Biochemist: The target is a parvulin-like PPIase from Bartonella, from a family known for isomerizing peptide bonds preceding proline. Where does the minibinder sit?

Target: MKFNFITLFLTSTLLASTNLGVMAQEGVKSVSNDLKTLEKASEKTVAPSHVMAVIDGKEVTAGQLDELALEINPGLARFSDEQRRITVLKAYLDMLALAKAAIKEGIDKSETYNKRMAVMRDNVLQQLYFKQTVVDQISDADLETLYKKEVAALPKEDEVKARHILVKTKKEAEAIIKRLNKGESFEEIAKKNSTDGSAAVGGDLGYFSHGQMVKPFEDAAFGLKVGEYTKKPVESPFGWHIIKIEDRRVKQPPVFDDVKEMLRTQLIKERYQKLIADLRKKIDVKYPDPNVTKLMQSLNQNEAPLSDETSDEEEAE

Starting binder: MAVLARYLAVVRELRKKEGKDGKRVLEFEDEVKILKGLEKSGNIFDIYSFLRSLSDDDFERLYRYFR

Structure prediction before any mutation:
């Protein structure tokens, strides 16, 4: 299973385009009624190379319709391959028919068309440039370097491996401590006497770090040396604990392969931020309205390295 | 939005594959606040560990919100 950052960015950009979204939505409604009729006719699955239509002498394959569907409306993914392909083909034909009529009327030479196309041109250019200069330039070696950097920056925290015995009363816990002092097995006492679910495994809780247990338990556990158990019962909302430390280690970082794609996402973000900062220096910008100047300065200061990140909106796009 | 959604999608596939996830249950508003705070900290391993610690129900709820 692989994640496709380019598809994610393209989908987000296309969803922001109101005109494209509306055209696809209207096509989906019309074909949804037709699809109810077609559901009884065929459930055939065809290869992506299969020619679904020939439009003005040009072949349109099932695979091309699959690509178009994902770019136009991700909600079409809930349909079967054949339903999705037919839905998109009908919408594509309707779109082409309207576009041909618009060209005959000169709409493709209008000021409205030119203004909208200029924005769409720049959007396609920025998507391709981002892919070619950021996304495609990240190697596995780059990810390994980032991993090592993140491991080196990780705060050194201890983990402890502990067993415990949970009982209802302080007297019961004190009696158990006396039995441990006489050399009885912690594990066997836990199996026979603990009210906790870990009783079956001798009270074994495995490794844990700070913040994972209730505070009295945590404080007692991290205060013990390896091989020691609590000399006094420890109270918590669950009852009374006797705690033994089996091991102490430095908390381990995640395995590289488990975080590889998260590291890719982080590196993409970092390189994009540097790229856009450098490229923005080359754009001459003036704000005749001083309120716009103030708003833009506020946004830029919230991105400054000395400040915490601000609104979530800035990260999404 | 795009970054956190991507992190959740990556961890979601690991949770399906490995089954080594936690049982932590939190209020939804707290989960969102914690995750956004961890993103600001810049420590990707804390994000990973937090997302792996959640119960399946809490994780899927968070995934749907950021999707």
């Amino acid at each position: 299973m692989k994640f496709n950052f380019i598809t994610l960015f393209l989908t987000s950009t296309l969803l922001a385009s109101t005109n494209l979204g509306v055209m696809a939505q209207e096509g989906v409604k019309s074909v949804s009624n037709d699809l109810k009729t077609l559901e009884k006719a065929s459930e055939k699955t065809v290869a992506p190379s299969h020619v679904m239509a020939v439009i003005d002498g040009k072949e349109v394959t099932a695979g091309q319709l699959d690509e178009l569907a994902l770019e136009i409306n991700p909600g079409l993914a809930r349909f079967s391959d054949e339903q999705r392909r037919i839905t998109v083909l009908k919408a594509y034909l309707d779109m082409l028919a309207l576009a041909k009529a618009a060209i005959k009327e000169g709409i493709d030479k209008s000021e409205t068309y030119n203004k909208r196309m200029a924005v769409m041109r720049d959007n396609v250019l920025q998507q391709l440039y981002f892919k070619q200069t950021v996304v495609d330039q990240i190697s596995d070696a780059d990810l390994e370097t980032l991993y090592k950097k993140e491991v080196a920056a990780l705060p050194k925290e201890d983990e402890v491996k502990a067993r415990h015995i949970l009982v209802k009363t302080k007297k019961e816990a004190e009696a158990i401590i006396k039995r441990l002092n006489k050399g009885e097995s912690f594990e066997e006492i836990a199996k026979k006497n603990s009210t906790d679910g870990s009783a079956a495994v001798g009270g074994d809780l495995g490794y844990f770090s700070h913040g994972q247990m209730v505070k009295p338990f945590e404080d007692a556990a991290f205060g013990l040396k390896v091989g020691e158990y609590t000399k006094k019962p420890v109270e918590s909302p669950f009852g009374w604990h006797i705690i033994k430390i089996e091991d102490r280690r430095v908390k381990q970082p995640p395995v590289f392969d488990d975080v590889k794609e998260m590291l890719r996402t982080q590196l993409i973000k970092e390189r994009y931020q540097k790229l856009i900062a450098d490229l923005r220096k080359k754009i001459d910008v003036k704000y005749p309205d001083p309120n716009v100047t103030k708003l833009m300065q506020s946004l830029n200061q919230n991105e400054a390295p000395l400040s915490d990140e601000t609104s979530d909106e800035e990260e999404a796009e | 939005m795009a970054v956190l959604a991507r992190y959740l999608a990556v961890v979601r596939e690991l949770r399906k594959k490995e089954g080594k996830d936690g049982k932590r249950v939190l209020e939804f508003e707290d989960e969102v606040k914690i995750l956004k705070g961890l993103e600001k900290s810049g420590n990707i391993f804390d994000i990973y560990s937090f997302l792996r610690s959640l119960s399946d129900d809490d994780f899927e709820r968070l995934y749907r919100y950021f999707r």

Structural biologist: Its first and third helices lie against the target's helical stretch from D258 to K269, with binder F45 among target Y147, V151 and P254. Every structure and binding effect here is computed, and none is measured.

Biochemist: Binder V10 rests on target E261 and M262, while V25 has no steady contact. What's the likely effect of V to Q at position 10 with V to L at position 25?

Structural biologist: Likely a gain, so both are kept. The binder shifts, and Q10 adds hydrogen bonds to target T265 and the E261 backbone. L25 settles against target H164, M213, F217 and F238, pairing backbones with V214. The longer side chains probably reach partners valine cannot, though their contributions can't be separated.

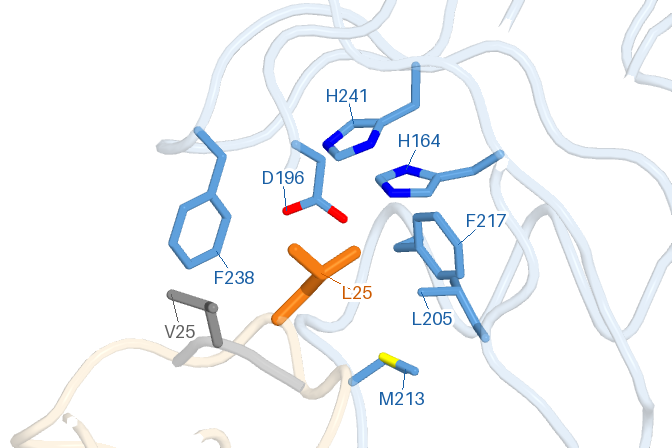
V to L at position 25 near target M213, F217 and F238, with the old binder overlaid on the new pose (old side chain gray, new orange, target blue). Dashes in these pictures mark polar contacts in a single prediction; the text goes by what most predictions agree on, which may be fewer bonds.

Biochemist: Binder R24 hydrogen-bonds to target Q212. With R to A at position 24, would binding get stronger?

Structural biologist: Yes, predicted binding strengthens, and we keep it. A24 only grazes target Q212 and M213, but the pose shifts and binder L25 gains a backbone hydrogen bond to Q212. Removing the long arginine may let the loop seat better.

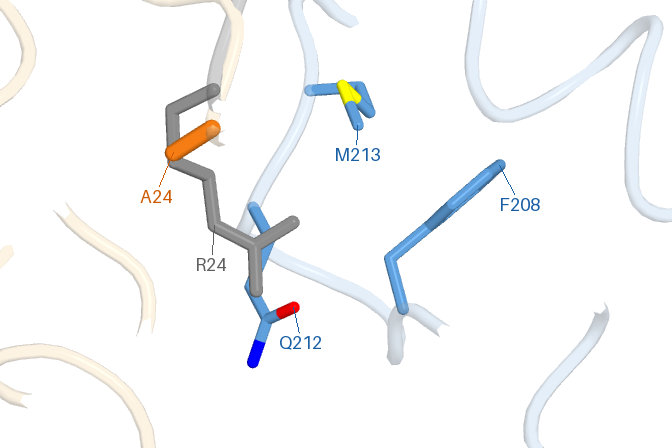
R to A at position 24, beside target Q212 and M213.

Biochemist: Binder Y7 lies on target M262 and T265. Is binding lower or higher after Y to F at position 7?

Structural biologist: Neither; it is predicted to be essentially the same, so Y7 stays. Phenylalanine touches the same residues, suggesting the hydroxyl adds little.

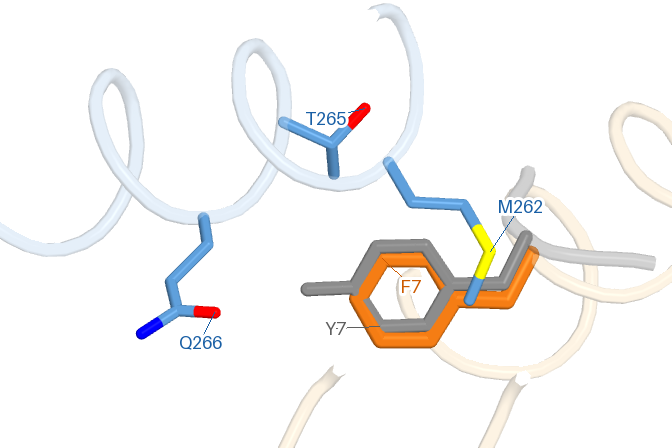
Y to F at position 7, beside target M262 and T265.

Biochemist: Combine that substitution with K to Y at position 23, I to V at position 44 and R to D at position 64. Binder K23 touches target L205, I44 touches M262, L263 and Q266, and R64 has no regular partner. Beneficial, detrimental or neutral?

Structural biologist: Neutral in the prediction, so none is kept. F7 and V44 retain their partners, and D64 finds none. Y23 adds target S198, while binder S53 leaves Q212. The main packing survives, which probably explains it.

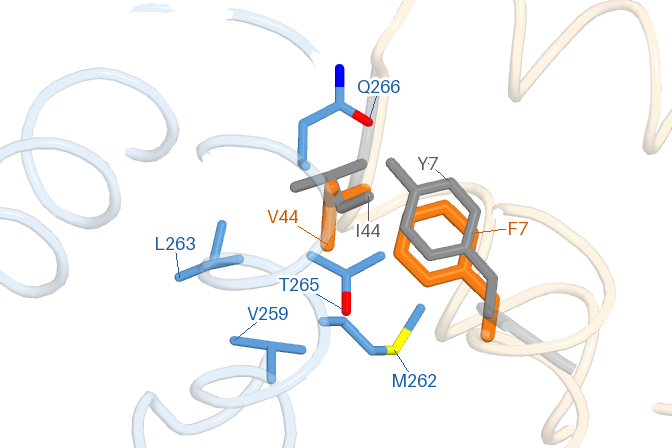
I to V at position 44 and Y to F at position 7, near target M262, L263 and Q266.

Biochemist: Binder K17 has no steady contact, and E18 sits near the like-charged target D258. Is K to R at position 17 with E to K at position 18 deleterious?

Structural biologist: No, the pair is predicted to be neutral and is set aside. R17 stays free, while K18 forms a salt bridge with D258. Exposed salt bridges often earn little, since water competes for both charges.

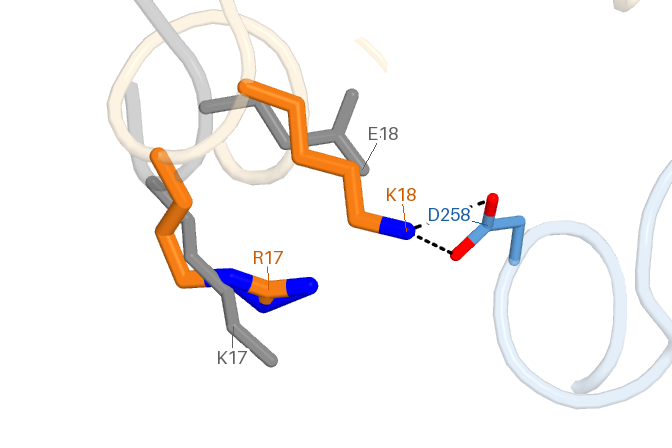
E to K at position 18 and K to R at position 17, near target D258.

Biochemist: Binder L14 rests on target D258, and E27 on P237. What should we expect from L to Y at position 14 with E to M at position 27?

Structural biologist: Likely a large loss, so both are dropped. Y14 hydrogen-bonds to D258 and M27 meets target F238, but the binder shifts, losing the L25 backbone bond to Q212 and the I44 contact with L263. Either substitution might be disturbing the fit.

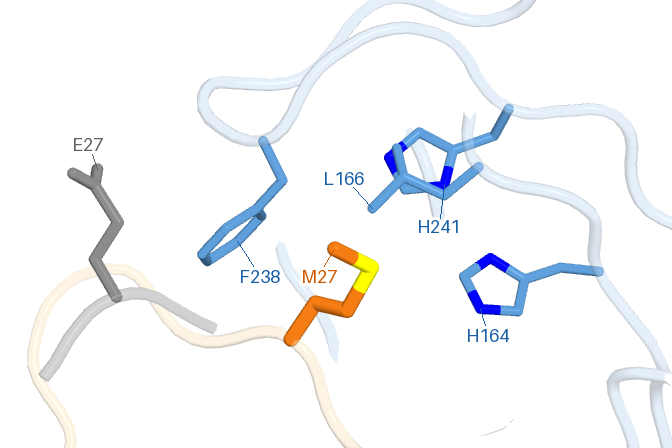
E to M at position 27 near target H164 and F238, with the old binder overlaid on the new pose.

Biochemist: Binder L26 lies against target Q212, M213 and V214. Would L to A at position 26 strengthen binding?

Structural biologist: No, it is predicted to weaken greatly, so L26 stays. Alanine holds no steady contact, the pose moves, and binder E27 leaves target P237. This lone substitution suggests that leucine's bulk anchors the loop.

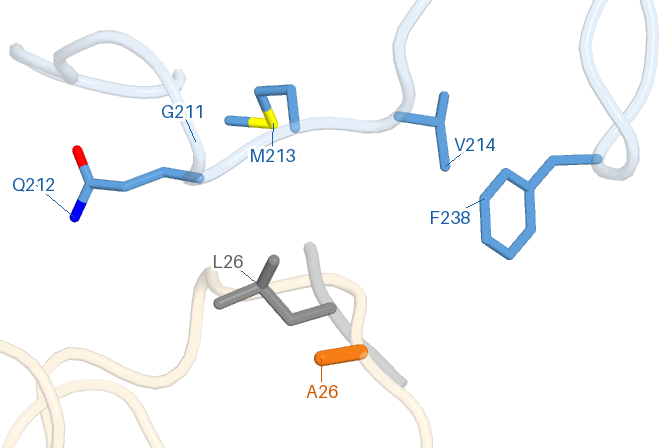
L to A at position 26, beside target Q212, M213 and V214.

Biochemist: Take K to R at position 23, A to M at position 24, I to V at position 44 and F to Y at position 45. Binder K23 and I44 sit as before, A24 grazes target Q212 and M213, and F45 nestles among Y147, E150, V151, P253 and P254. Lower or higher?

Structural biologist: Predicted binding is far lower, and none is kept. R23 adds target S198, M24 rests on Q212, and V44 keeps its partners. Y45 hydrogen-bonds to the Y147 backbone and gains L154 and V259 but loses P253. These contacts don't explain the drop. Since V44 was tolerated earlier, I suspect bulk at 24 or a hydroxyl in the largely nonpolar pocket.

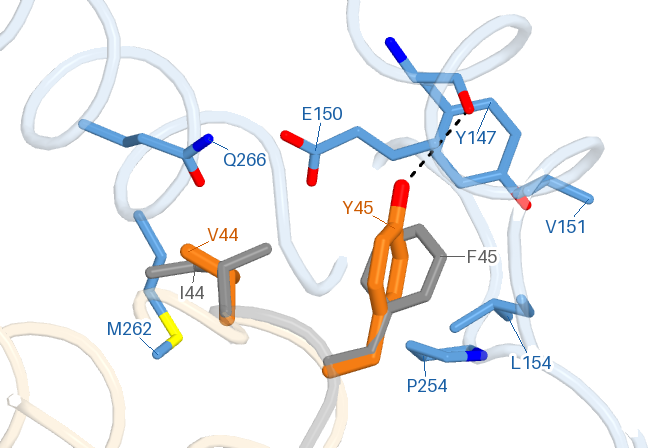
F to Y at position 45 and I to V at position 44, near target Y147, V151 and M262.

Biochemist: Now L to V at position 14, E to K at position 18, K to N at position 23 and S to D at position 49. Binder L14 and E18 are by target D258, K23 touches L205, and S49 brushes Q212 and K251. Which label fits?

Structural biologist: Beneficial, as modelled, and this becomes the best design so far. V14 still touches target D258, K18 forms a salt bridge with it, and D49 forms one with K251. N23 hydrogen-bonds to the L205 backbone. Better polar matching plausibly helps, but no substitution is isolated, and K18 brought no gain earlier alongside R17.

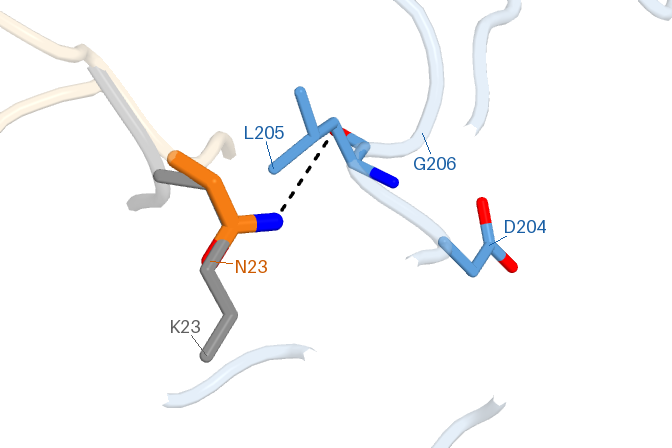
K to N at position 23, beside target D204, L205 and G206.

Biochemist: Consider K to G at position 18, I to Y at position 44, F to W at position 45 and F to Y at position 50. Binder K18 pairs with target D258, I44 touches M262 and Q266, F45 fills its pocket, and F50 skims G211. Is that deleterious?

Structural biologist: Yes, severely so in the prediction, and we drop it. The binder can't be placed reliably, so new contacts are unknown. Larger rings might crowd the interface, and glycine could loosen the first helix.

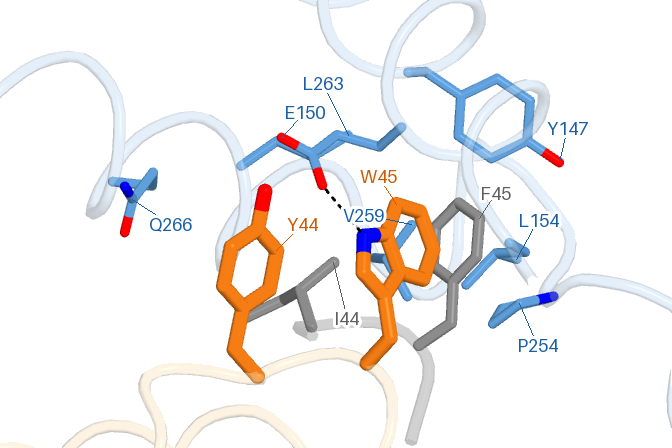
F to W at position 45 and I to Y at position 44, with target Y147, P254 and L263.

Biochemist: Binder K36 has no steady partner, E39 grazes target K269, and F45 and F50 sit as before. What's the likely effect of K to R at position 36, E to S at position 39, F to N at position 45 and F to L at position 50?

Structural biologist: Likely a large loss, so none carries forward. Again, no trustworthy placement emerges. Small, polar asparagine seems a poor filler for the F45 pocket, but the other substitutions may contribute.

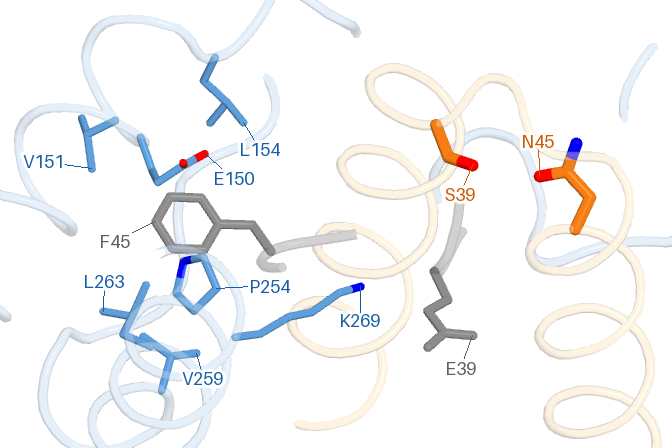
F to N at position 45 and E to S at position 39, overlaid on the earlier pose near target V151, P254 and K269.

Biochemist: Binder Y7 still lies on target M262 and T265, and R64 remains free. Would Y to F at position 7 with R to D at position 64 strengthen binding now?

Structural biologist: No, computed binding stays about the same, and neither is kept. F7 preserves the packing, and D64 is apparently too far from the target for its charge to matter.

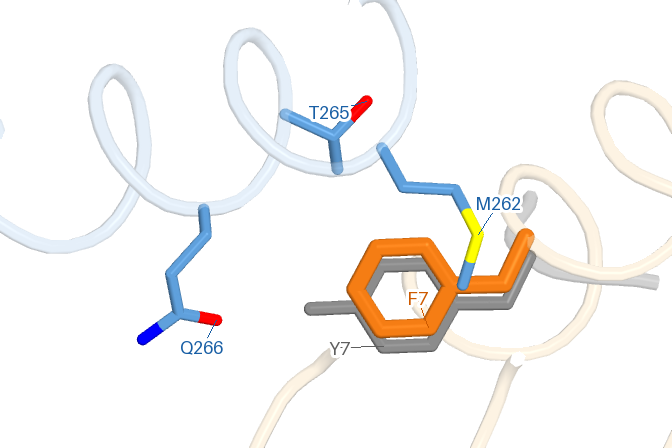
Y to F at position 7, near target M262, T265 and Q266.

Biochemist: Binder A2 just brushes target N4, and K17 is unpaired. Lower or higher after A to S at position 2 with K to R at position 17?

Structural biologist: Essentially the same by prediction, so the best design so far stands. S2 has no lasting contact. R17 forms a salt bridge with target D258, perhaps redundantly, since binder K18 already pairs there.

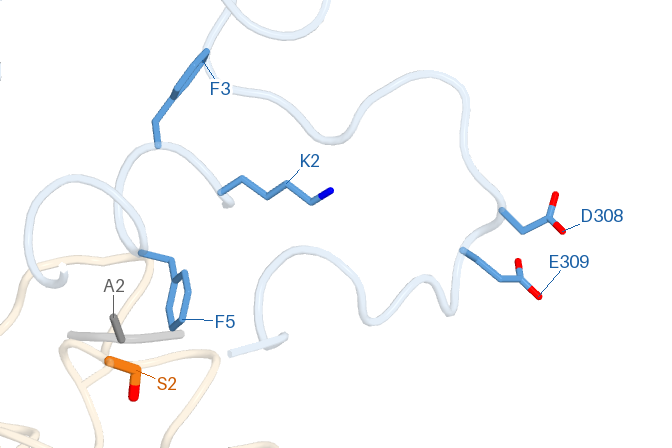
A to S at position 2, near target K2, F3 and F5.

Biochemist: Binder L25 touches target F217 and F238 and pairs backbones with Q212 and V214, while E39 grazes K269. How would you label L to A at position 25 with E to Q at position 39?

Structural biologist: Predicted to be detrimental, and neither is kept. Q39 hydrogen-bonds to target E315, but the pose shifts, A25 loses steady contact, and binder N23 and A24 leave L205 and Q212. Leucine probably holds the loop where its backbone can pair, as valine also made no steady contact here, though Q39 may play a part.

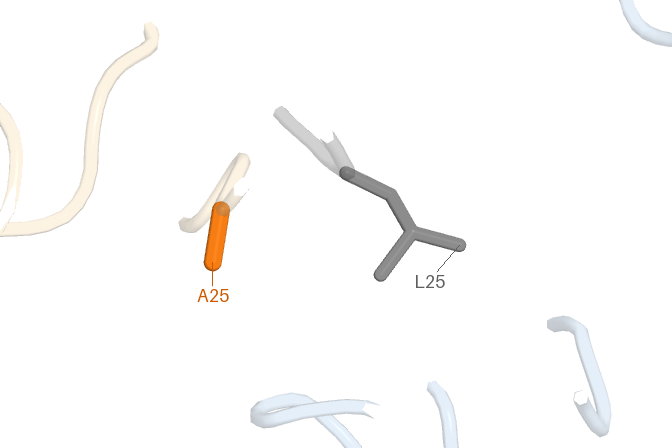
L to A at position 25, with the old binder overlaid on the new pose and no target residue close enough to draw.

Biochemist: Binder K40 has no steady target contact at this stage. Is K to E at position 40 deleterious?

Structural biologist: No, it is expected to be neutral, and K40 stays. Glutamate finds no partner either, so the charge reversal probably goes unfelt.

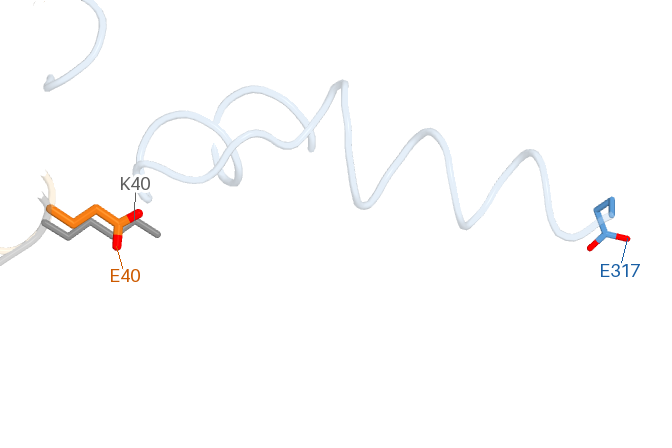
K to E at position 40, near target E317.

Biochemist: Which design is best overall?

Structural biologist: The one carrying Q10, V14, K18, N23, A24, L25 and D49. Its predicted binding is far better than the starting binder's, with a confidently modelled interface.

Final binder: MAVLARYLAQVREVRKKKGKDGNALLEFEDEVKILKGLEKSGNIFDIYDFLRSLSDDDFERLYRYFR

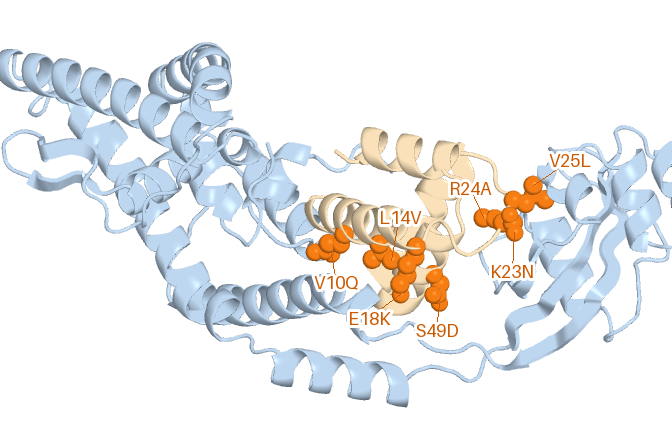
The final complex, with the target pale blue, the binder pale orange and side chains differing from the start as orange spheres.

Biochemist: So what does this target want from a binder?

Structural biologist: The predictions favor a loop anchored by leucines, with binder L25 against target F217 and F238, and L26 against Q212 to V214. Small alanine suits position 24. On the helices, they favor keeping phenylalanine at 45 in the Y147 pocket, an aliphatic residue at 44, and tyrosine or phenylalanine at 7 over target M262. Binder I47 and Y48 also cover M262, but were never varied.

Around that packing, the favored design has binder Q10 and N23 bonding to target backbone, and K18 and D49 complementing target D258 and K251, though these arrived in groups. Avoid shrinking the loop leucines, and be wary of replacing F45 or combining Y14 with M27. Expect little from charge reversals at binder positions 40 and 64, or from an added hydrogen bond or salt bridge alone.